Researcher: A tryptophan on one helix stands out at this site on the target, a LacI/GalR-like sensor domain protein from Actinomycetes. The binder is a nanobody, numbered sequentially rather than by an antibody scheme.

Target: MLIDPANDPPPGVPSVAAANWQGGMAATEHLVGLGHRRIAVIGGPGRTARDGGRVAGYRSAMAAAGLPVPSAYVRYGEISEAGARHRMGALLDLPEPPTAVFVCSDQMVPGVYRAVRGRGLRVPRDISVVGFDDLPQARWITPALTTVRQPLSEMAGAALRTLLRLMTGEVPEAIRTELSTRLMVRSSTAPPHHAPL

Starting nanobody: QVQLVESGGGLVQAGGSLRLSCAASGFTSSGPDVAWFRRAPGKEREFVAYISWRTDTTEYTDSVKGRFTISRDHAKNTVSLQMNSLRPEDTAVYYCAKFKRDLRNHLLYWGQGTRVTVSA

Predicted structure:
């Protein structure tokens, strides 16, 4: 029997869905660990498994911390700078604005930064920002972006090794997958500011 | 060695119920958080439900809210997923996963999965 990894991957093969979920948890847990309580999320269109998984990770972390997630703190939309600028503006205009935001794709972060700056606020002093993807721009934008690195190369390598072991007749070791998802801490997050400067 | 064993899968008619269990061995000091994922034939795995070890707070994907309930028995170190009002689209292999947290790295442990088939 040949294994069809596209339709029925073996146990132990890394899961993109698990990495998306775990990465969203890690990003949000970082903000919780800094003391933030009012944390919002800006996701993509919301119909994709990828964006849904990252937001679910955020919600899971907030639930584990006992923190509320008002419906207004969860914003979906197209992955674009203009769309993200608009959604971040709406968050900042709330009666109780968030002190931190998880932005589910680095592609949206420049729009988020522009919305914050357009209101005379600063990242990270007034609003902490965490992204996802660790795109090259995360190192170059100002401030440099704290973001989740996706382990796609490591996941592909682990999947190949597992498949090769199965194809050679080896019995896989215990069901264990190491996620290499890593939070790349840079300059876009800080503890919450108690009052505006 | 850490292992997770799912059980409780089977064949059920639409509208029926099943209760899945996830039993852990090899965990010694802290109960890791548990999440359920599922994979329907020909589809990617998706998140289903989560329960926090310390607070027993829960989170669900939208398509199962109100129908599925995740719960934990701290004495037995087991997690259950009660699935009510099952629909054919809930047909999938269901996996439990536990996280072992580290400041810089996360380890994920999977069960082998248990098959749930919901007939029309």
């Amino acid at each position: 029997m040949l294994i069809d990894p596209a339709n029925d991957p073996p146990p132990g093969v890394p899961s993109v869905a698990a990495a998306n979920w775990q990465g969203g948890m890690a990003a949000t847990e970082h903000l919780v660990g800094l003391g933030h309580r009012r944390i919002a999320v800006i996701g993509g269109p919301g119909r994709t498994a990828r964006d849904g998984g990252r937001v679910a990770g955020y919600r899971s972390a907030m639930a584990a911390a006992g923190l509320p997630v008002p419906s207004a703190y969860v914003r979906y939309g197209e992955i674009s700078e203009a769309g993200a600028r608009h959604r971040m503006g709406a968050l900042l205009d709330l009666p109780e604005p968030p002190t931190a935001v998880f932005v589910c794709s680095d592609q949206m972060v420049p729009g988020v930064y522009r919305a914050v700056r357009g209101r005379g606020l600063r990242v990270p002093r007034d609003i902490s920002v965490v992204g996802f993807d660790d795109l090259p721009q995360a190192r170059w934008i100002t401030p440099a972006l704290t973001t989740v690195r996706q382990p796609l190369s490591e996941m592909a390598g682990a999947a190949l090794r597992t498949l090769l072991r199965l194809m050679t007749g080896e019995v896989p070791e215990a069901i264990r997958t190491e996620l290499s998802t890593r939070l790349m801490v840079r300059s876009s997050t800080a503890p919450p500011h108690h009052a505006p400067l | 060695q850490v292992q997770l064993v799912e059980s409780g899968g089977g064949l059920v008619q639409a509208g029926g119920s099943l209760r899945l269990s996830c039993a852990a061995s090899g965990f010694t000091s802290s109960g890791p958080d548990v999440a359920w994922f599922r994979r329907a034939p020909g589809k990617e795995r998706e998140f289903v439900a989560y329960i926090s070890w310390r607070t027993d707070t829960t989170e669900y994907t939208d398509s199962v809210k109100g129908r599925f309930t995740i719960s934990r028995d701290h004495a037995k170190n087991t997690v259950s997923l009660q699935m009510n009002s099952l629909r054919p689209e809930d047909t999938a292999v269901y996996y439990c996963a536990k996280f072992k947290r580290d400041l810089r790295n996360h380890l994920l442990y999977w069960g082998q999965g248990t098959r749930v088939t919901v007939s029309a």

How do they meet?

Modeller: Every complex here is a computed model, so the binding outcomes are predictions too, not measurements. The target's Trp21 lies against the binder's Ala35, Phe37, Phe47, Tyr50 and Phe99. CDR2 rests on the target helix bearing Ala63 and Ala64, while CDR3 reaches the target's Gln22, Glu29 and the stretch from Arg176 to Leu179.

Researcher: The first step changes CDR3 with Arg101Lys, Leu107Gly and Tyr109Arg. What happens?

Modeller: Arg101 forms a salt bridge with the target's Glu29, and Leu107 and Tyr109 touch its Glu178 and Arg176. Predicted binding is greatly reduced, with no reliable placement of the binder. Lysine keeps the charge but may lack the reach, and glycine may loosen the loop.

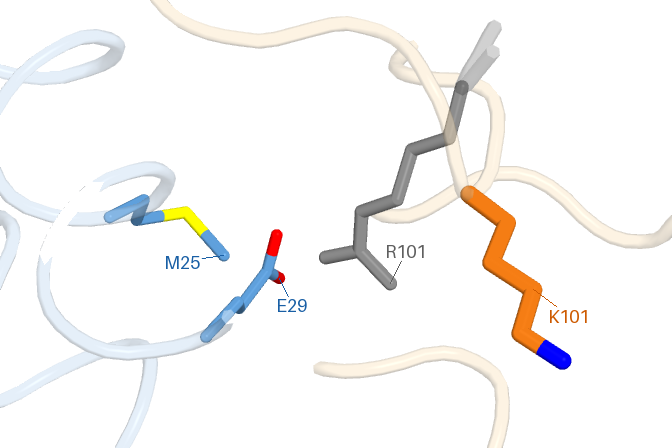
Arg101Lys near target Met25 and Glu29, overlaid on the earlier pose, with the old side chain gray, the new one orange and target residues blue. In every panel, a dashed line is a polar contact in that particular model; only those that persist from model to model count as bonds in the text.

Researcher: What about Tyr50Thr, Thr57Ile and Tyr109Asp, again from the start?

Modeller: Tyr50 spans the target's Trp21, Met25, Ser60 and Ala64, Thr57 hydrogen-bonds to its Ala63 backbone, and Tyr109 meets its Arg176. The variant scores far below the start, and its position is uncertain. Threonine probably cannot cover what the ring does, and isoleucine has no hydroxyl to offer.

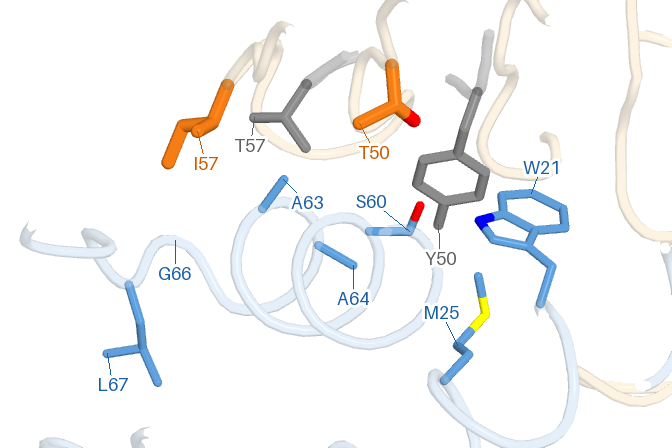
Tyr50Thr and Thr57Ile beside target Trp21, Met25, Ser60, Ala63 and Ala64.

Researcher: And Thr57Leu, Arg101Phe and Tyr109Glu?

Modeller: The old residues meet the target's Ala63, Glu29 and Arg176, respectively. Predicted affinity decreases sharply, leaving no dependable complex. Giving up both a hydrogen bond and a salt bridge is a plausible cause.

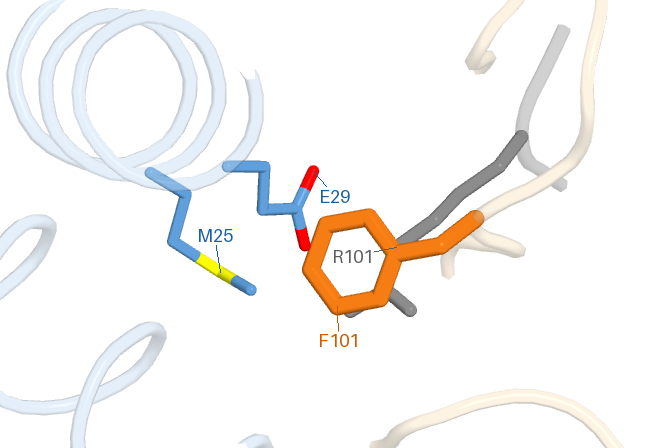
Arg101Phe overlaid on the earlier pose, near target Met25 and Glu29.

Researcher: How do Leu103Gly, His106Ser and Leu108Met fare?

Modeller: Leu103 has no lasting contact, His106 hydrogen-bonds to the target's Gln22, and Leu108 pairs with its Thr177 backbone and touches Leu179. Predicted binding is improved, making this the best design so far. Ser106 keeps the Gln22 bond and adds backbone hydrogen bonds to the target's Ser180 and Thr181. Met108 touches Gln22 and pairs with Glu178 instead, while the binder's Arg104 gains a backbone bond to target Leu183. Some contacts go, including binder Tyr109 against Arg176. CDR3 seems to settle along the target's strand, perhaps because serine lets it approach, though no change is tested alone.

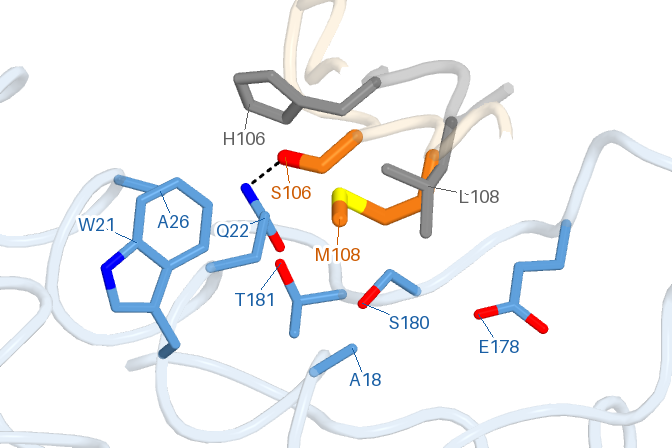
His106Ser and Leu108Met with target Trp21, Gln22, Glu178, Ser180 and Thr181.

Researcher: With those carried forward, what do Tyr50Val, Thr55Phe and Leu107Lys do?

Modeller: Tyr50 covers the target's Trp21 patch, Thr55 grazes its Ala63 and Ala64, and Leu107 now rests on its Leu179. This is expected to be a much weaker binder, with no settled arrangement. Valine is hydrophobic but may be too small to replace the ring.

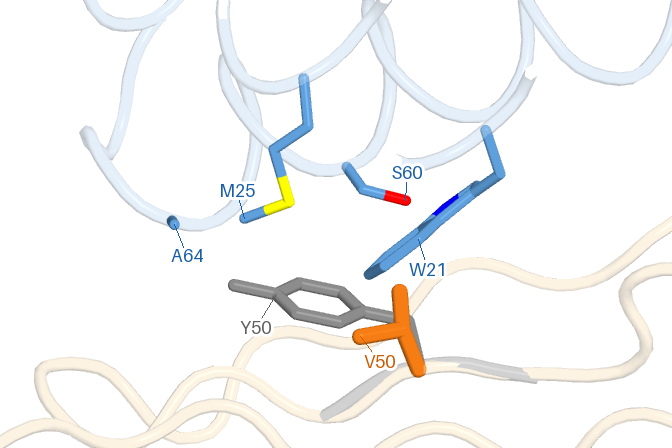
Tyr50Val overlaid on the earlier pose, among target Trp21, Met25, Ser60 and Ala64.

Researcher: What of Arg104Lys, Ser106Asn and Leu107Asn?

Modeller: All follow the target's strand: Arg104 at Leu183 and Val185, Ser106 at Ser180 and Thr181, Leu107 at Leu179. The set is predicted to be strongly deleterious, and its contacts cannot be trusted. Backbone bonds still depend on side chains fitting, and asparagine at 106 may fit poorly.

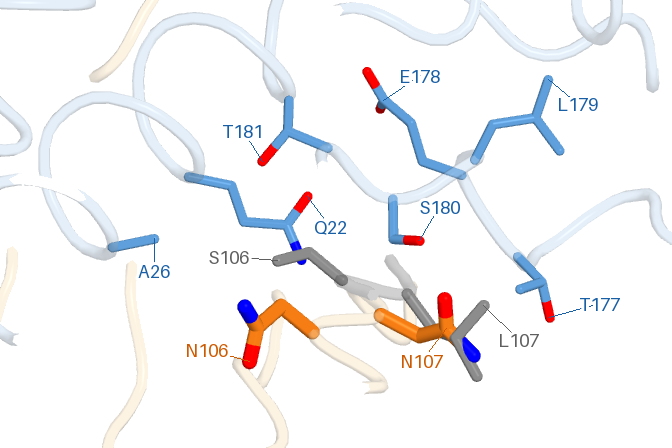
Ser106Asn and Leu107Asn near target Gln22 and Thr177 through Thr181.

Researcher: Suppose the changes are Ser52Met, Ser106Thr and Met108Lys.

Modeller: Ser52 touches the target's Ala64, while Ser106 and Met108 lie between its Gln22 and the strand region. Predicted binding is greatly reduced, and no clear binding mode emerges. Added bulk at 52 or 106 could crowd the interface, or lysine could bury a charge.

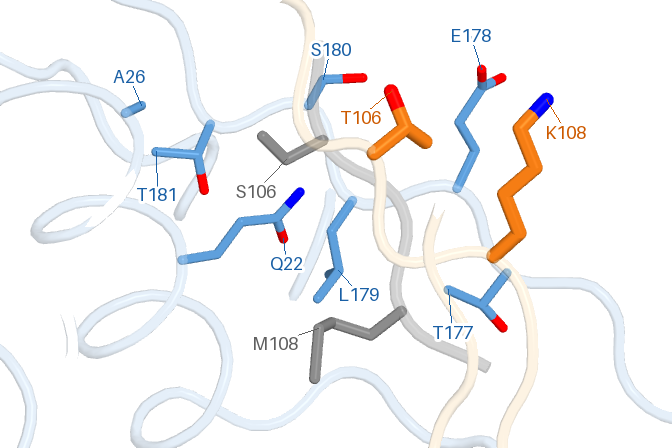
Met108Lys and Ser106Thr near target Gln22, Glu178, Ser180 and Thr181.

Researcher: How about Tyr50Gln, Thr55Trp and Arg101Tyr?

Modeller: Tyr50 lies against the target's Trp21, Thr55 skims its Ala63 and Ala64, and Arg101 pairs with its Glu29. The variant scores far below the best design so far and cannot be placed reliably. Losing the ring at 50 or the charge at 101 could each contribute.

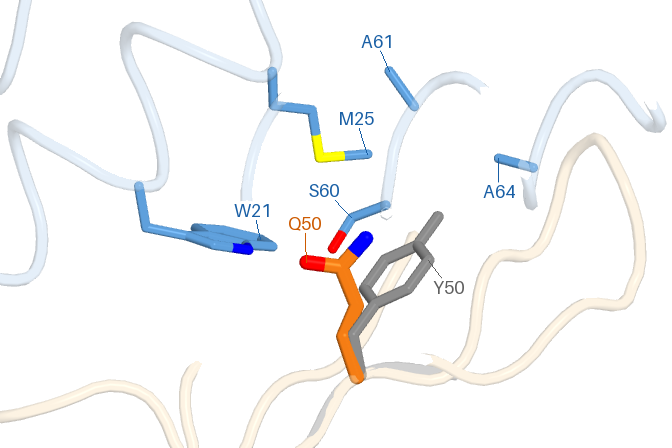
Tyr50Gln overlaid on the earlier pose, with target Trp21, Met25, Ser60 and Ala64.

Researcher: What follows from Thr57Trp, Asn105Glu and Ser106Tyr?

Modeller: The old residues all hydrogen-bond to the target: Thr57 to Ala63, Asn105 to Arg182, and Ser106 to Gln22 and the strand. Predicted affinity decreases steeply. The binder shifts and those bonds disappear. Trp57 still touches Ala63, Glu105 has no stable partner, and Tyr106 leans on target Gln22 and Ala26. Its ring probably holds the loop away from the strand.

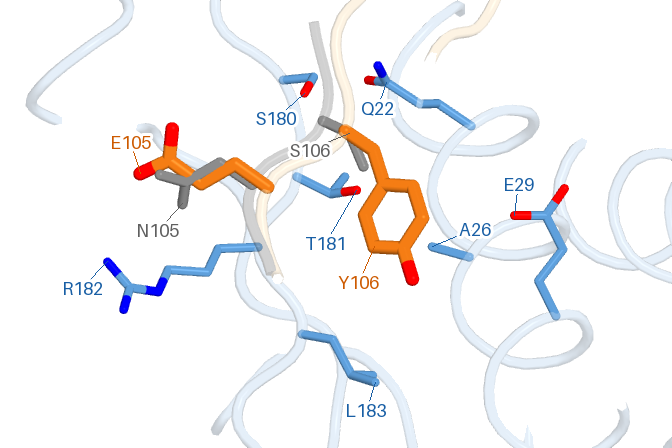
Ser106Tyr and Asn105Glu with target Gln22, Ala26, Thr181 and Arg182.

Researcher: And Pro32Tyr, Thr57Ile and Arg104Asp?

Modeller: Pro32 makes no consistent contact, while Thr57 and Arg104 bond to the target's backbone at Ala63 and Leu183. A far weaker binder is expected, with no convincing fit. The missing hydroxyl at 57 may matter, as may reshaping CDR1 by removing its proline.

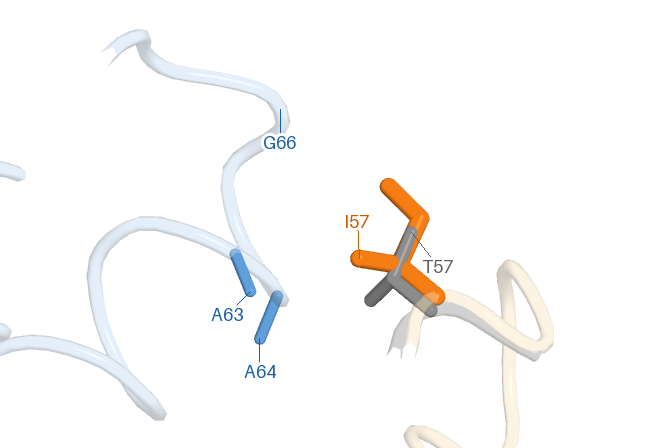
Thr57Ile beside target Ala63, Ala64 and Gly66.

Researcher: Where do Asp33Tyr, Thr55Arg and Ser106Phe lead?

Modeller: Asp33 brushes the target's Met25, Thr55 brushes its Ala63 and Ala64, and Ser106 bonds to its Gln22 and strand. Predicted binding is heavily reduced, and the geometry is unresolved. Phenylalanine may obstruct the strand pairing, as tyrosine appears to.

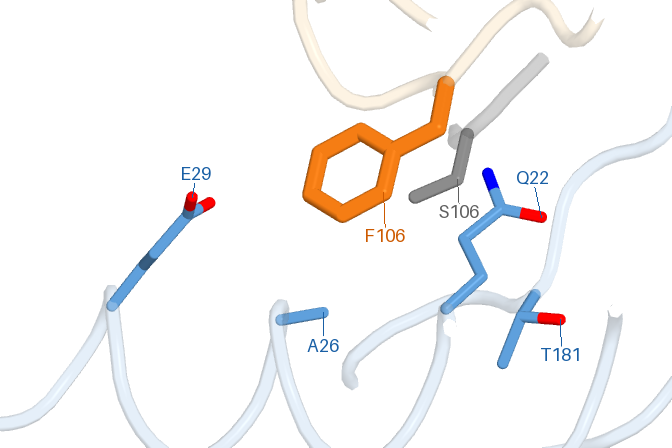
Ser106Phe near target Gln22, Ala26, Glu29 and Thr181.

Researcher: What is predicted for Ala35Tyr, Thr55Pro and Arg101Leu?

Modeller: Ala35 sits against the target's Trp21, Thr55 is peripheral, and Arg101 bridges to its Glu29. The combination is predicted to be highly deleterious and yields no trustworthy complex. Tyrosine may fill the space Trp21 needs, while proline could distort CDR2 and leucine removes a charge.

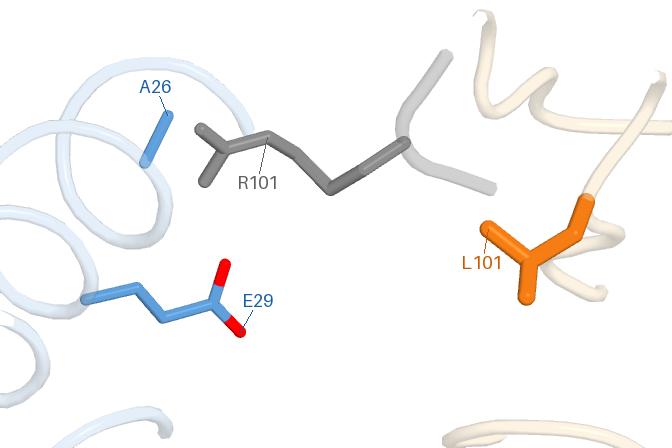
Arg101Leu overlaid on the earlier pose, beside target Ala26 and Glu29.

Researcher: How do Thr55Ser, Ser106Arg and Leu107Asp compare?

Modeller: Thr55 is at the rim, Ser106 pairs with the target's strand, and Leu107 touches its Leu179. The variant scores far below the best design so far. Arg106 gains a salt bridge to target Glu29, but binder positions 104 and 106 lose their strand bonds, and Asp107 only grazes target Ser180. The new charge pair apparently cannot make up for the backbone pairing.

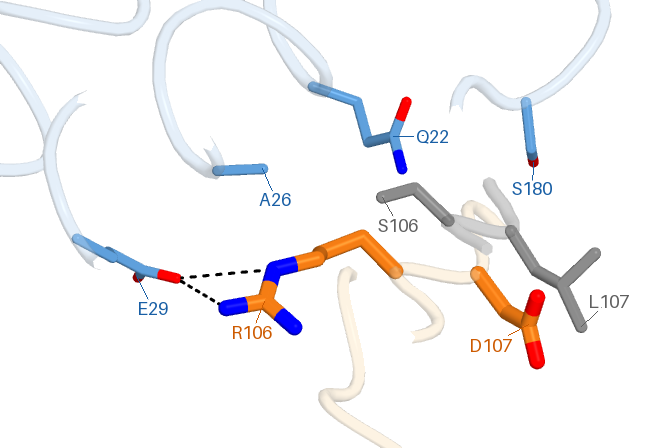
Ser106Arg and Leu107Asp near target Gln22, Ala26, Glu29 and Ser180, with the old binder overlaid on the new pose.

Researcher: What about Thr55Arg, Thr57Val and Arg101Glu?

Modeller: Both threonines lie by the target's Ala63, with Thr57 bonding to it, and Arg101 pairs with its Glu29. Predicted affinity decreases greatly, without a credible placement. Glutamate would likely repel Glu29, and valine mimics threonine's shape without its hydrogen bond.

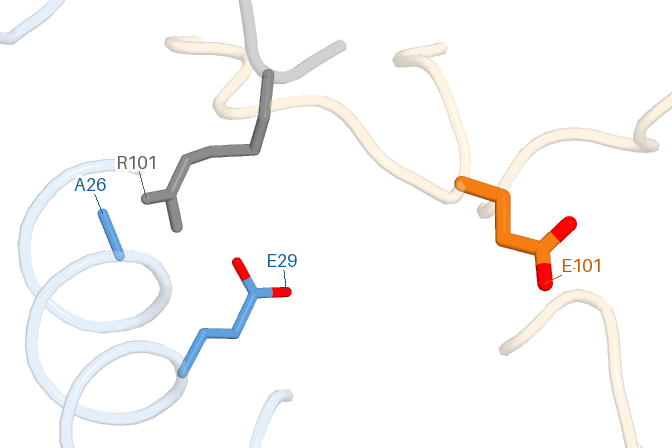
Arg101Glu overlaid on the earlier pose, near target Ala26 and Glu29.

Researcher: And Tyr50Phe, Thr58Tyr and Leu107His?

Modeller: Tyr50 covers the target's Trp21 patch, Thr58 scarcely reaches its Ala63, and Leu107 rests on its Leu179. The step is predicted to be beneficial and becomes the best design so far. Phe50 keeps the same partners, suggesting that the ring matters more than the hydroxyl, and Tyr58 stays marginal. His107 hydrogen-bonds to target Glu178, and binder Phe99 gains contact with Glu29, either of which may help. Yet binder Arg101 trades its salt bridge for contact with target His30, and Ser106 loses its Gln22 bond, so the contacts explain the gain only partly.

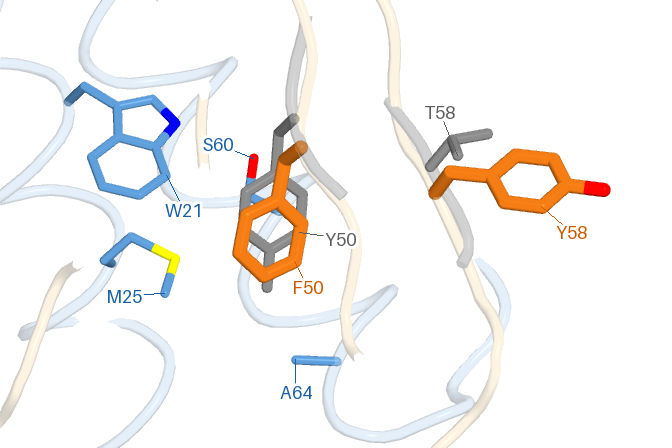
Tyr50Phe and Thr58Tyr with target Trp21, Met25, Ser60 and Ala64.

Researcher: Building on that, what do Ser52His, Arg104Tyr and His107Ser do?

Modeller: Ser52 touches the target's Ala64, Arg104 meets its Leu183 and Val185, and His107 bonds to its Glu178. Predicted binding is reduced, so the changes are dropped. His52 still touches Ala64, Tyr104 adds packing against Leu183, and binder Arg101 regains its salt bridge. Ser107 gives up Glu178 for a backbone bond to target Gln22. That exchange, or bulk at 52, may outweigh the gains.

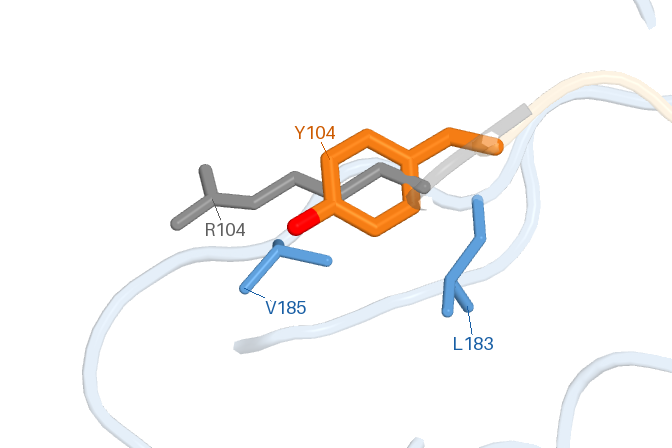
Arg104Tyr beside target Leu183 and Val185.

Researcher: What happens with Phe50Tyr, Phe99Tyr and Arg104Tyr?

Modeller: Phe50 covers the target's Trp21 patch, Phe99 lies along its helix from Trp21 to Glu29, and Arg104 meets its Leu183 and Val185. Predicted affinity increases, and the changes are kept. Tyr99 hydrogen-bonds to Glu29, Tyr104 lies against Leu183 and Val185 with its backbone bond intact, and the restored Tyr50 keeps the same partners. Elsewhere in the binder, Arg101 and Ser106 recover their bonds to Glu29 and Gln22, and Thr57 adds one to the target's Ala64 backbone. The hydroxyl at 99 plausibly helps, but it is not isolated, and Tyr104 appears in both a gain and a loss.

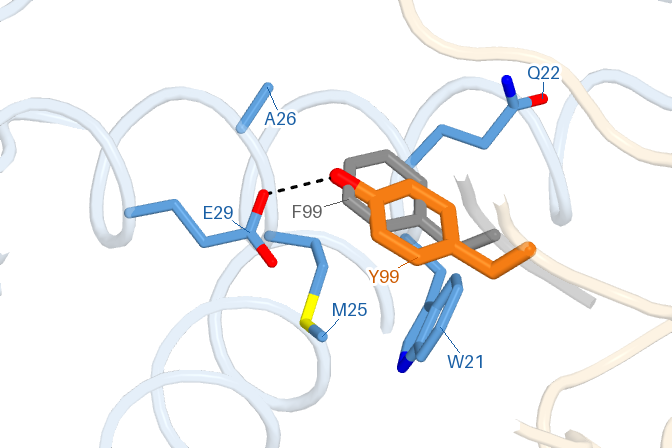
Phe99Tyr with target Trp21, Gln22, Met25, Ala26 and Glu29.

Researcher: Which design is best overall?

Modeller: That last one, which is expected to be a much stronger binder than the start. It carries Thr58Tyr, Phe99Tyr, Leu103Gly, Arg104Tyr, His106Ser, Leu107His and Leu108Met.

Final nanobody: QVQLVESGGGLVQAGGSLRLSCAASGFTSSGPDVAWFRRAPGKEREFVAYISWRTDTYEYTDSVKGRFTISRDHAKNTVSLQMNSLRPEDTAVYYCAKYKRDGYNSHMYWGQGTRVTVSA

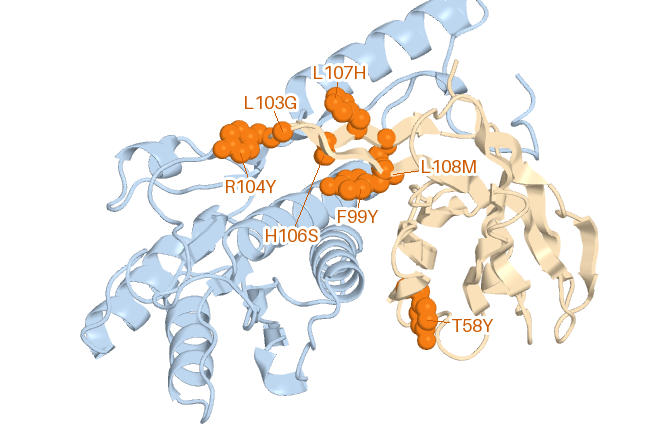
The final complex, with the target pale blue, the binder pale orange and side chains that differ from the start as orange spheres.

Researcher: What does this target want from a binder?

Modeller: The changes come in groups, so preferences at single positions are inferences. The predictions favor enclosing the target's Trp21 with Phe37, Phe47, a ring at 50 and 99, and the small Ala35. They also favor CDR3 pairing its backbone with the target's strand, with Tyr104 at Leu183, Ser106 at Thr181 and Met108 at Leu179. Polar binder residues surround that core: Tyr99 and Arg101 meet Glu29, the Thr57 hydroxyl meets the backbone of Ala63 and Ala64, and Arg39, never varied, pairs with Asp8.

They disfavor sets of changes that remove the ring at 50, replace Thr57 or Arg101, or put anything larger than serine at 106, even when the larger side chain finds a salt bridge of its own.